An isoleucine on a strand of the target, a peptidase domain protein from Pseudomonadota, lies where a short hydrophobic stretch meets a cluster of acidic side chains. The starting nanobody reaches it with both CDR1 and CDR3. All structures and binding effects described here come from computational prediction, not from experiment.

Target sequence: MKHLILPFVCLLALPAAADSDQDRARDALARGEILPLSTILARIEADVAGRVIEVDYDEDDGRFIYEIEMLLFDGRLLELEIDAQTGVIIDSEYEDDD

Starting nanobody: EVQLVESGGGVVQPGGSLRLSCAASGFTISKYNVYWYRQAAGIERELIASILTTDLPTYVDSVKGRFTISRDNSENTMYLQMNSLRAEDTGLYYCASTPPGFKPYSPKGTYWGQGTLVTVSS

Structure prediction before any mutation:
């Protein structure tokens, strides 16, 4: 690697993987700053009459969010957004609420 | 104009109970996400409870089992019943609201009340 000093570098391409949402979530989990996904899923399935079918991760305004899609036992699809630090559901939407 | 007004704060002994109210005007509370926050001295405001348009209440672990969020749509008002209060529950309590699809951390999409003070002291 050339030293690049100062004006031309670089470079580069510092790996985007160091800044990915998954890497940040893993680091936050290791430091105890967010609740484990398994804990969140267990709570949701105990409280909501349905099954989790998809989980995604997002970061919004410096906060890590679990995005969860559920198939309810009555057949509806429910999307939840959950603050990963606290386990509080911060938004929800039925798929047919367009 | 949209307005949220909290009430019901006060001084209470440890182990006591309070019921906070949040009266909404300018919008229909059943069509919006509604939250309770609290702020202790020297700490950032923290989300402690939510009830969304899907009517599913959730709570942070520190209040779960002691606090109950509820909604009376006929009065356009939501409540926070606080039981088994502890000294660490002392702070300003705010209600907040967003339209569905907005997260409560965005300053542009969140309506805030002015807060009501809860003091838990012997």
């Amino acid at each position: 690697m050339k030293h690049l000093i100062l004006p031309f570098v670089c470079l580069l391409a510092l790996p985007a993987a160091a800044d990915s949402d998954q890497d940040r979530a893993r680091d936050a989990l290791a430091r105890g700053e967010i609740l484990p996904l398994s804990t969140i899923l267990a709570r949701i399935e105990a409280d909501v009459a349905g099954r989790v079918i998809e989980v995604d991760y997002d970061e919004d305004d410096g906060r890590f969010i679990y995005e969860i899609e559920m198939l309810l036992f009555d057949g509806r699809l429910l999307e939840l957004e959950i603050d990963a630090q606290t386990g509080v559901i911060i938004d929800s939407e039925y798929e047919d609420d367009d | 104009e949209v307005q949220l007004v909290e009430s019901g704060g006060g001084v209470v002994q440890p182990g006591g109970s309070l019921r906070l109210s949040c009266a909404a005007s300018g919008f229909t509370i059943s069509k919006y996400n509604v939250y309770w926050y609290r702020q202790a001295a020297g700490i950032e405001r923290e989300l402690i409870a939510s009830i969304l348009t899907t009517d599913l209440p959730t709570y942070v672990d520190s209040v779960k089992g002691r606090f109950t969020i509820s909604r009376d749509n006929s009065e356009n008002t939501m409540y926070l019943q606080m039981n088994s209060l502890r000294a660490e529950d002392t702070g300003l309590y705010y209600c907040a609201s967003t339209p569905p699809g907005f997260k409560p951390y965005s300053p542009k999409g969140t309506y805030w009340g002015q807060g009501t003070l809860v003091t838990v002291s012997s």

That isoleucine is target Ile90. Each design makes swaps in the template, the best binder so far, and is compared with it.

## Design 1: L52D

Binder Leu52, in CDR2, rests against target Ile89, Ile90, Asp91 and Ser92. There is reason to expect that L52D weakens binding. No reliable pose emerges, plausibly because a carboxylate gives up hydrophobic contact and approaches the like charge of Asp91.

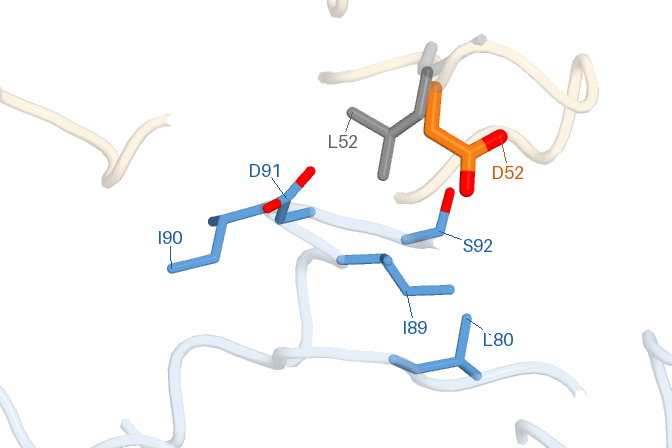
L52D laid onto the template's pose, with the old side chain gray, the new one orange, and target residues including Ile89 and Asp91 blue. Only one of the repeated predictions is pictured each time, with dashes for its possible hydrogen bonds; the text goes by what most predictions agree on, which may be fewer bonds.

## Design 2: L52E

L52E puts a longer acid in place of the same leucine beside the target strand. Predicted binding seems weaker than the template's. The complex is uncertain, and extra reach apparently does not relieve the charge mismatch.

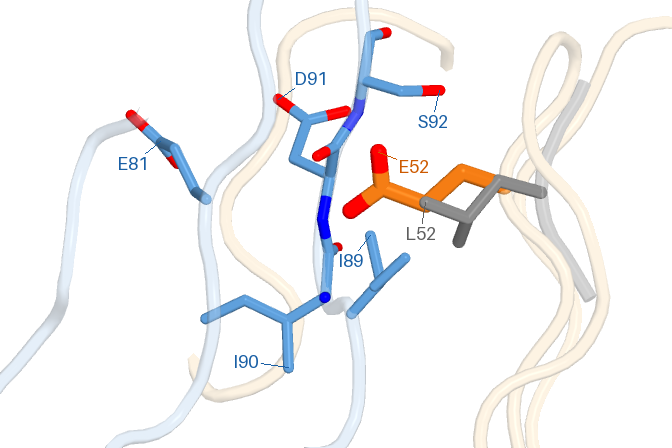
L52E overlaid on the template's pose, with target Ile89, Ile90 and Asp91.

## Design 3: L56I and T58I

In CDR2, Leu56 touches target Val48 and Ile89, while Thr58 contacts target Val88 and Ile89 and hydrogen-bonds to the latter's backbone. With L56I and T58I, modelled binding worsens. No dependable pose results. Losing the threonine hydroxyl may matter, but neither swap is tested alone.

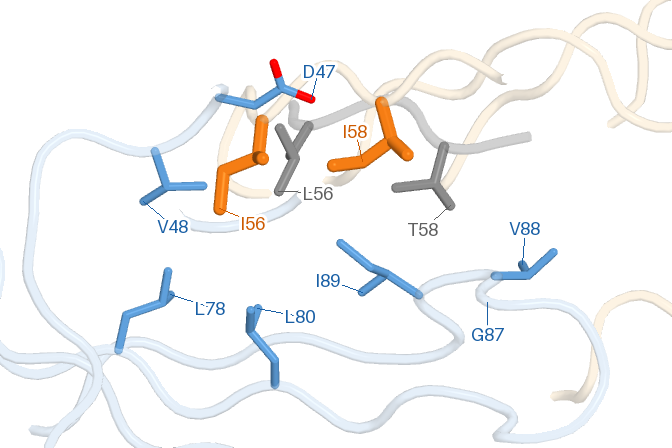
L56I and T58I with target Val48, Val88 and Ile89.

## Design 4: K103R

Lys103, in CDR3, forms salt bridges with target Asp60 and Glu81 and lies against Ile65 and Ile90. The prediction for K103R is enhanced binding, and the swap enters the template. Arginine keeps those bridges and adds target Asp58 and Glu67, while binder Tyr105 gains contact with target Asp60 and Ile65. The broad guanidinium group probably spans the acidic cluster better than an amine can.

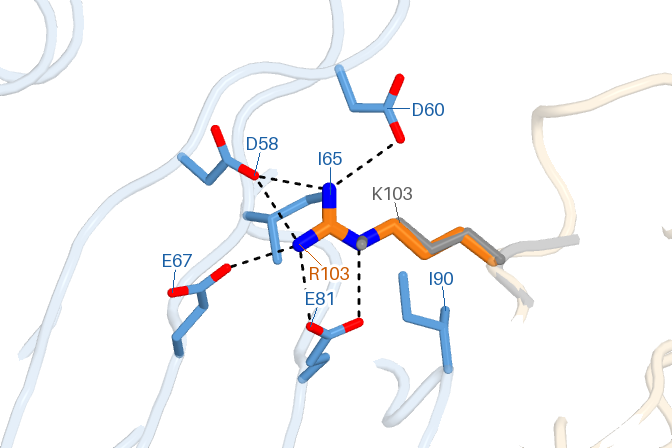
K103R with target Asp58, Asp60, Glu67 and Glu81.

## Design 5: Y105E

Tyr105, in CDR3, touches target Asp60, Arg63, Ile65 and Ile90 and hydrogen-bonds to Asp83. Between Y105E and the template, a large predicted advantage goes to the template. The variant cannot be placed reliably, perhaps because it loses the ring and brings negative charge among acids.

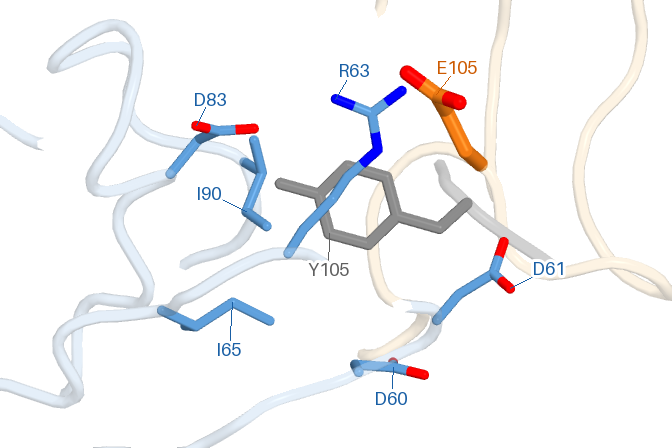
Y105E overlaid on the template's pose, with target Asp60, Arg63 and Asp83.

## Design 6: L52I and Y105G

L52I alters the leucine lying along target Ile89 to Ser92, and Y105G removes the ring beside target Arg63 and Ile65. There is reason to expect much weaker binding. The pose is unresolved; lost aromatic packing and a looser CDR3 are plausible causes, though L52I may contribute.

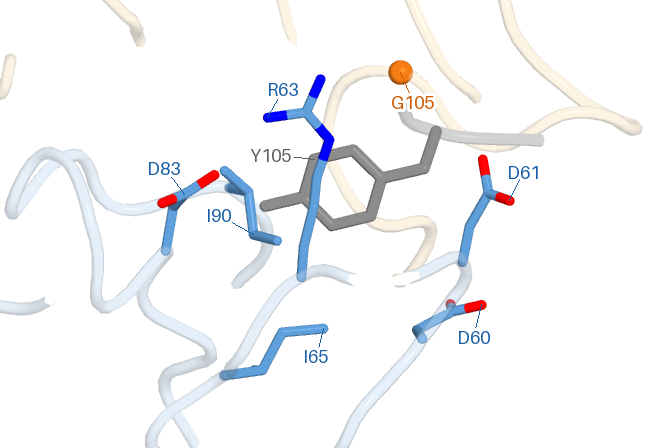
Y105G overlaid on the template's pose, with target Arg63, Ile65 and Asp83.

## Design 7: P57I

Pro57, in CDR2, makes no lasting target contact. Computed binding for P57I seems stronger than the template's, so the swap is carried forward. Isoleucine makes no lasting contact either, and binder Leu56 loses its packing against target Ile89. The contacts do not explain the gain.

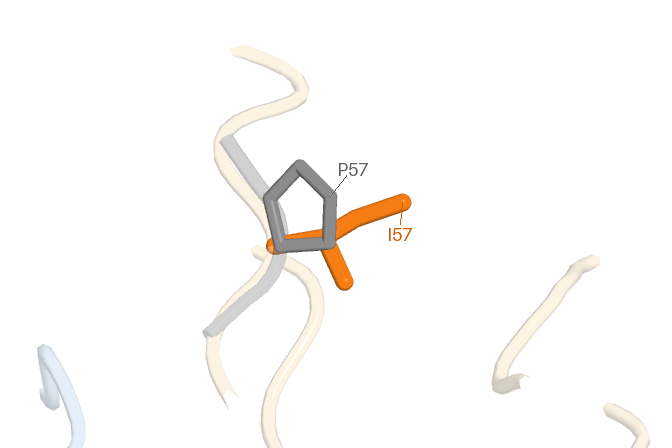
P57I, with no target residue near enough to be drawn.

## Design 8: Y35N

Tyr35, in CDR1, leans on target Ile90 and hydrogen-bonds to its backbone. With Y35N, predicted binding worsens sharply. Asparagine, probably too short, has no stable target partner. Binder Leu56 gains target Val48, but binder Leu52 loses Ser92 and binder Tyr105 loses Asp60 and Ile65, suggesting a wider disturbance.

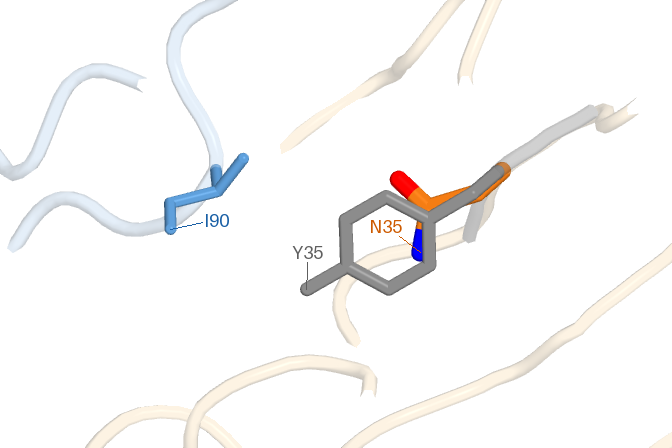
Y35N with target Ile90.

## Design 9: Y105F

Y105F retains the CDR3 ring but removes the hydroxyl bonded to target Asp83. The prediction is greatly reduced binding. The missing bond may matter in this template, but without a trustworthy pose the cause stays open.

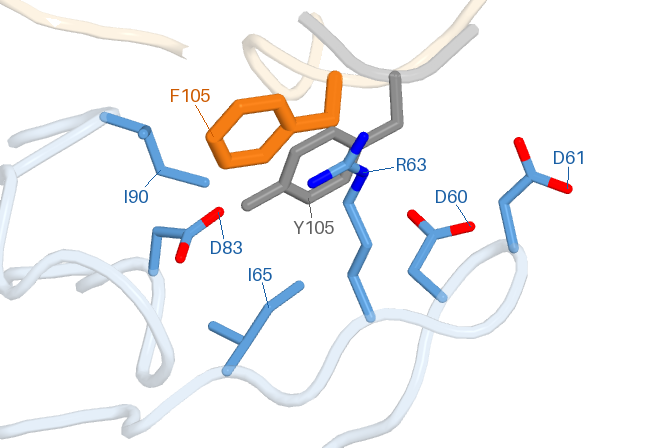
Y105F overlaid on the template's pose, with target Arg63, Ile65 and Asp83.

## Design 10: L52Q

L52Q places a neutral amide where leucine meets target Ile89 and Ile90. The modelled comparison strongly favors the template. This variant also lacks a reliable pose, which suggests that avoiding negative charge is insufficient and that the position needs a nonpolar side chain.

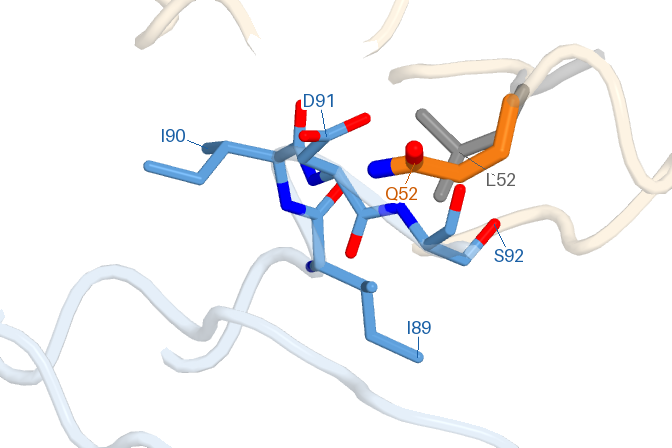
L52Q overlaid on the template's pose, with target Ile89 to Ser92.

## Design 11: T58W

Binder Thr58 sits against target Val88 and bonds to the Ile89 backbone. There is reason to expect that T58W makes binding much weaker. Tryptophan touches target Arg43, Gly87, Val88 and Ile89, and bonds to the Gly87 backbone instead. Binder Val60 loses target Thr86, and binder Tyr105 loses Ile90. The bulky ring likely shifts the binder, at a cost its new contacts cannot repay.

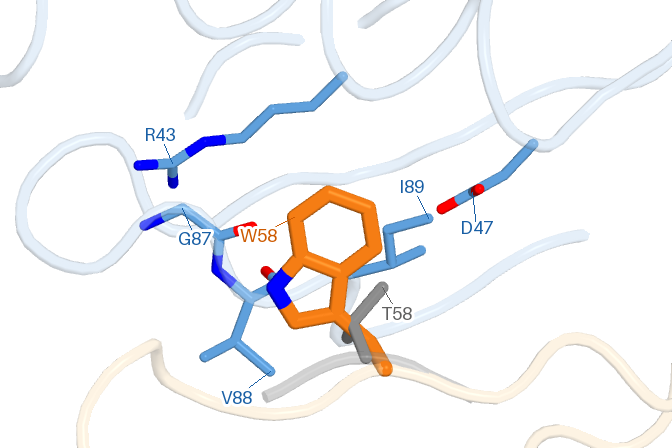
T58W with target Arg43, Gly87, Val88 and Ile89.

## Design 12: L56K

Binder Leu56 now only grazes target Val48, Leu78, Leu80, Ile89 and Ser92. Predicted binding for L56K seems far weaker than the template's. Its placement is uncertain, but this largely hydrophobic patch probably offers a charge little compensation for lost water.

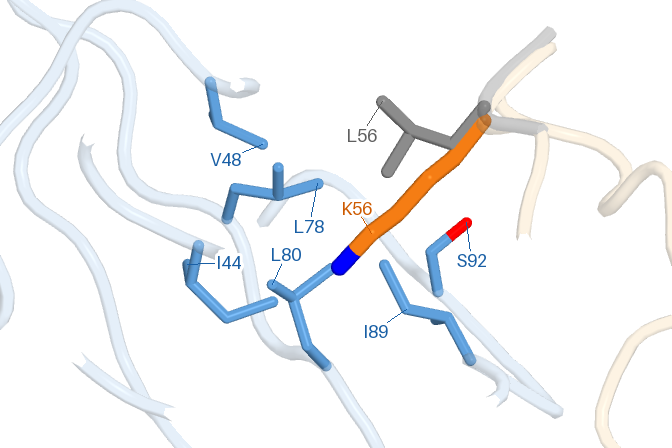
L56K overlaid on the template's pose, with target Val48, Leu78 and Leu80.

## Design 13: D55G and T58S

In CDR2, Asp55 has no persistent target partner, while Thr58 touches target Val88 and Ile89. With D55G and T58S, computed binding improves, and both join the template. Serine keeps the packing and backbone bond at Ile89 but loses Val88. Glycine may ease the loop's turn or remove unfavorable charge near an acidic target, although neither swap can be credited separately.

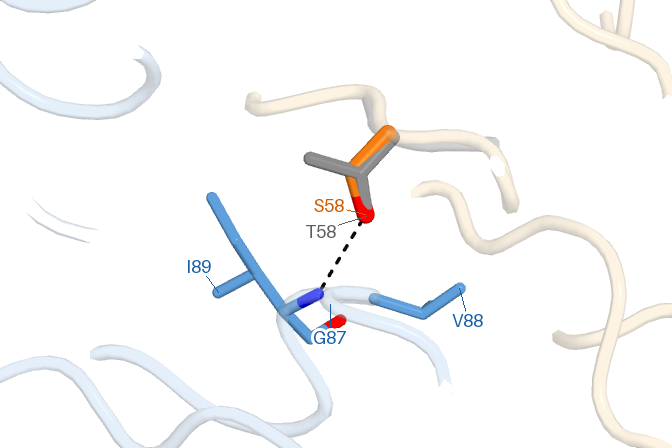
T58S with target Gly87, Val88 and Ile89.

## Design 14: Y35E and R103N

Y35E replaces the tyrosine on target Ile90, and R103N the arginine bridging the target's acidic cluster. The prediction is a large loss of binding. Glutamate finds no lasting contact, and asparagine makes only a hydrogen bond to target Asp60. Binder Val60 gains target Val88, but binder Leu47 and Tyr105 lose contacts. Both swaps plausibly contribute.

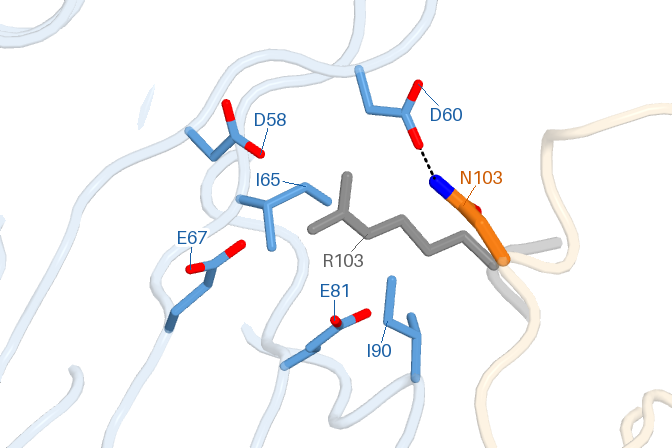
R103N with target Asp58, Asp60, Glu67 and Glu81.

## Design 15: L56I and Y105F

Binder Leu56 skims the target's hydrophobic patch, and binder Tyr105 bonds to target Asp83. Set against the template, L56I with Y105F gives roughly a predicted tie, and neither is retained. Isoleucine remains peripheral. Phenylalanine loses target Asp83 and Ile90 but keeps Asp60, Arg63 and Ile65, while binder Ser58 gains target Val88. Ring packing may suffice here.

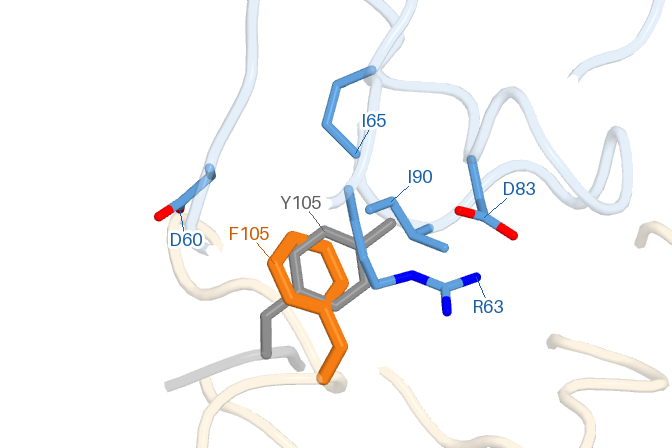
Y105F with target Asp60, Arg63, Ile65 and Asp83.

## Design 16: Y105F

Y105F alone now removes the hydroxyl facing target Asp83. There is reason to expect neither stronger nor weaker binding, and the template stands. The ring again meets target Asp60, Arg63 and Ile65, while binder Leu47 loses Asp83. The contrast with design 9 suggests that D55G and T58S together make the hydroxyl dispensable, though the contacts do not show how.

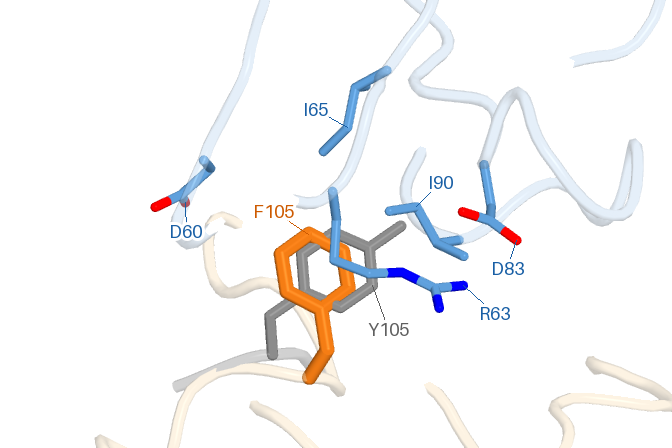
Y105F with target Arg63, Ile65, Asp83 and Ile90.

## The resulting interface

The best binder is design 13, carrying D55G, P57I, T58S and K103R. Its interface is modelled with confidence, and its predicted binding is far better than the starting nanobody's.

Final sequence: EVQLVESGGGVVQPGGSLRLSCAASGFTISKYNVYWYRQAAGIERELIASILTTGLISYVDSVKGRFTISRDNSENTMYLQMNSLRAEDTGLYYCASTPPGFRPYSPKGTYWGQGTLVTVSS

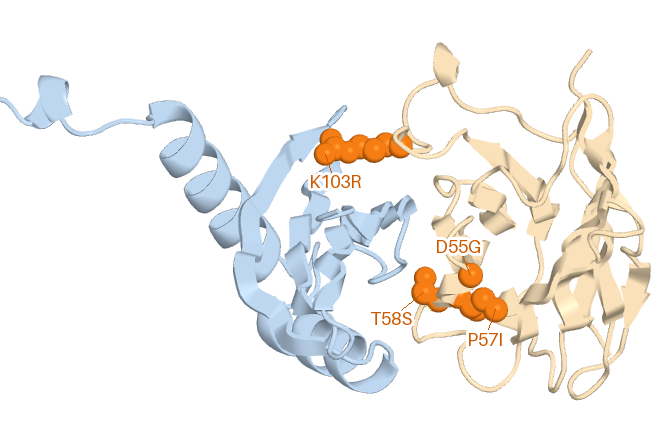
The final complex, with the target pale blue, the binder pale orange and side chains that differ from the start as orange spheres.

The predictions favor a binder that engages both the side chains and the backbone around target Ile89 and Ile90. On the binder, this means tyrosine at 35, leucine at 52 and a small hydroxyl-bearing residue at 58. Arginine at 103 suits the target's acidic cluster, and position 105 favors an aromatic ring, with tyrosine the safer choice across templates. Binder Ile57 and the pairing of Gly55 with Ser58 are also favored, so CDR2 positions without direct contacts deserve attention.

The predictions argue against acidic or polar residues at binder position 52, lysine at 56, bulk at 58, and loss of the ring at 35 or 105.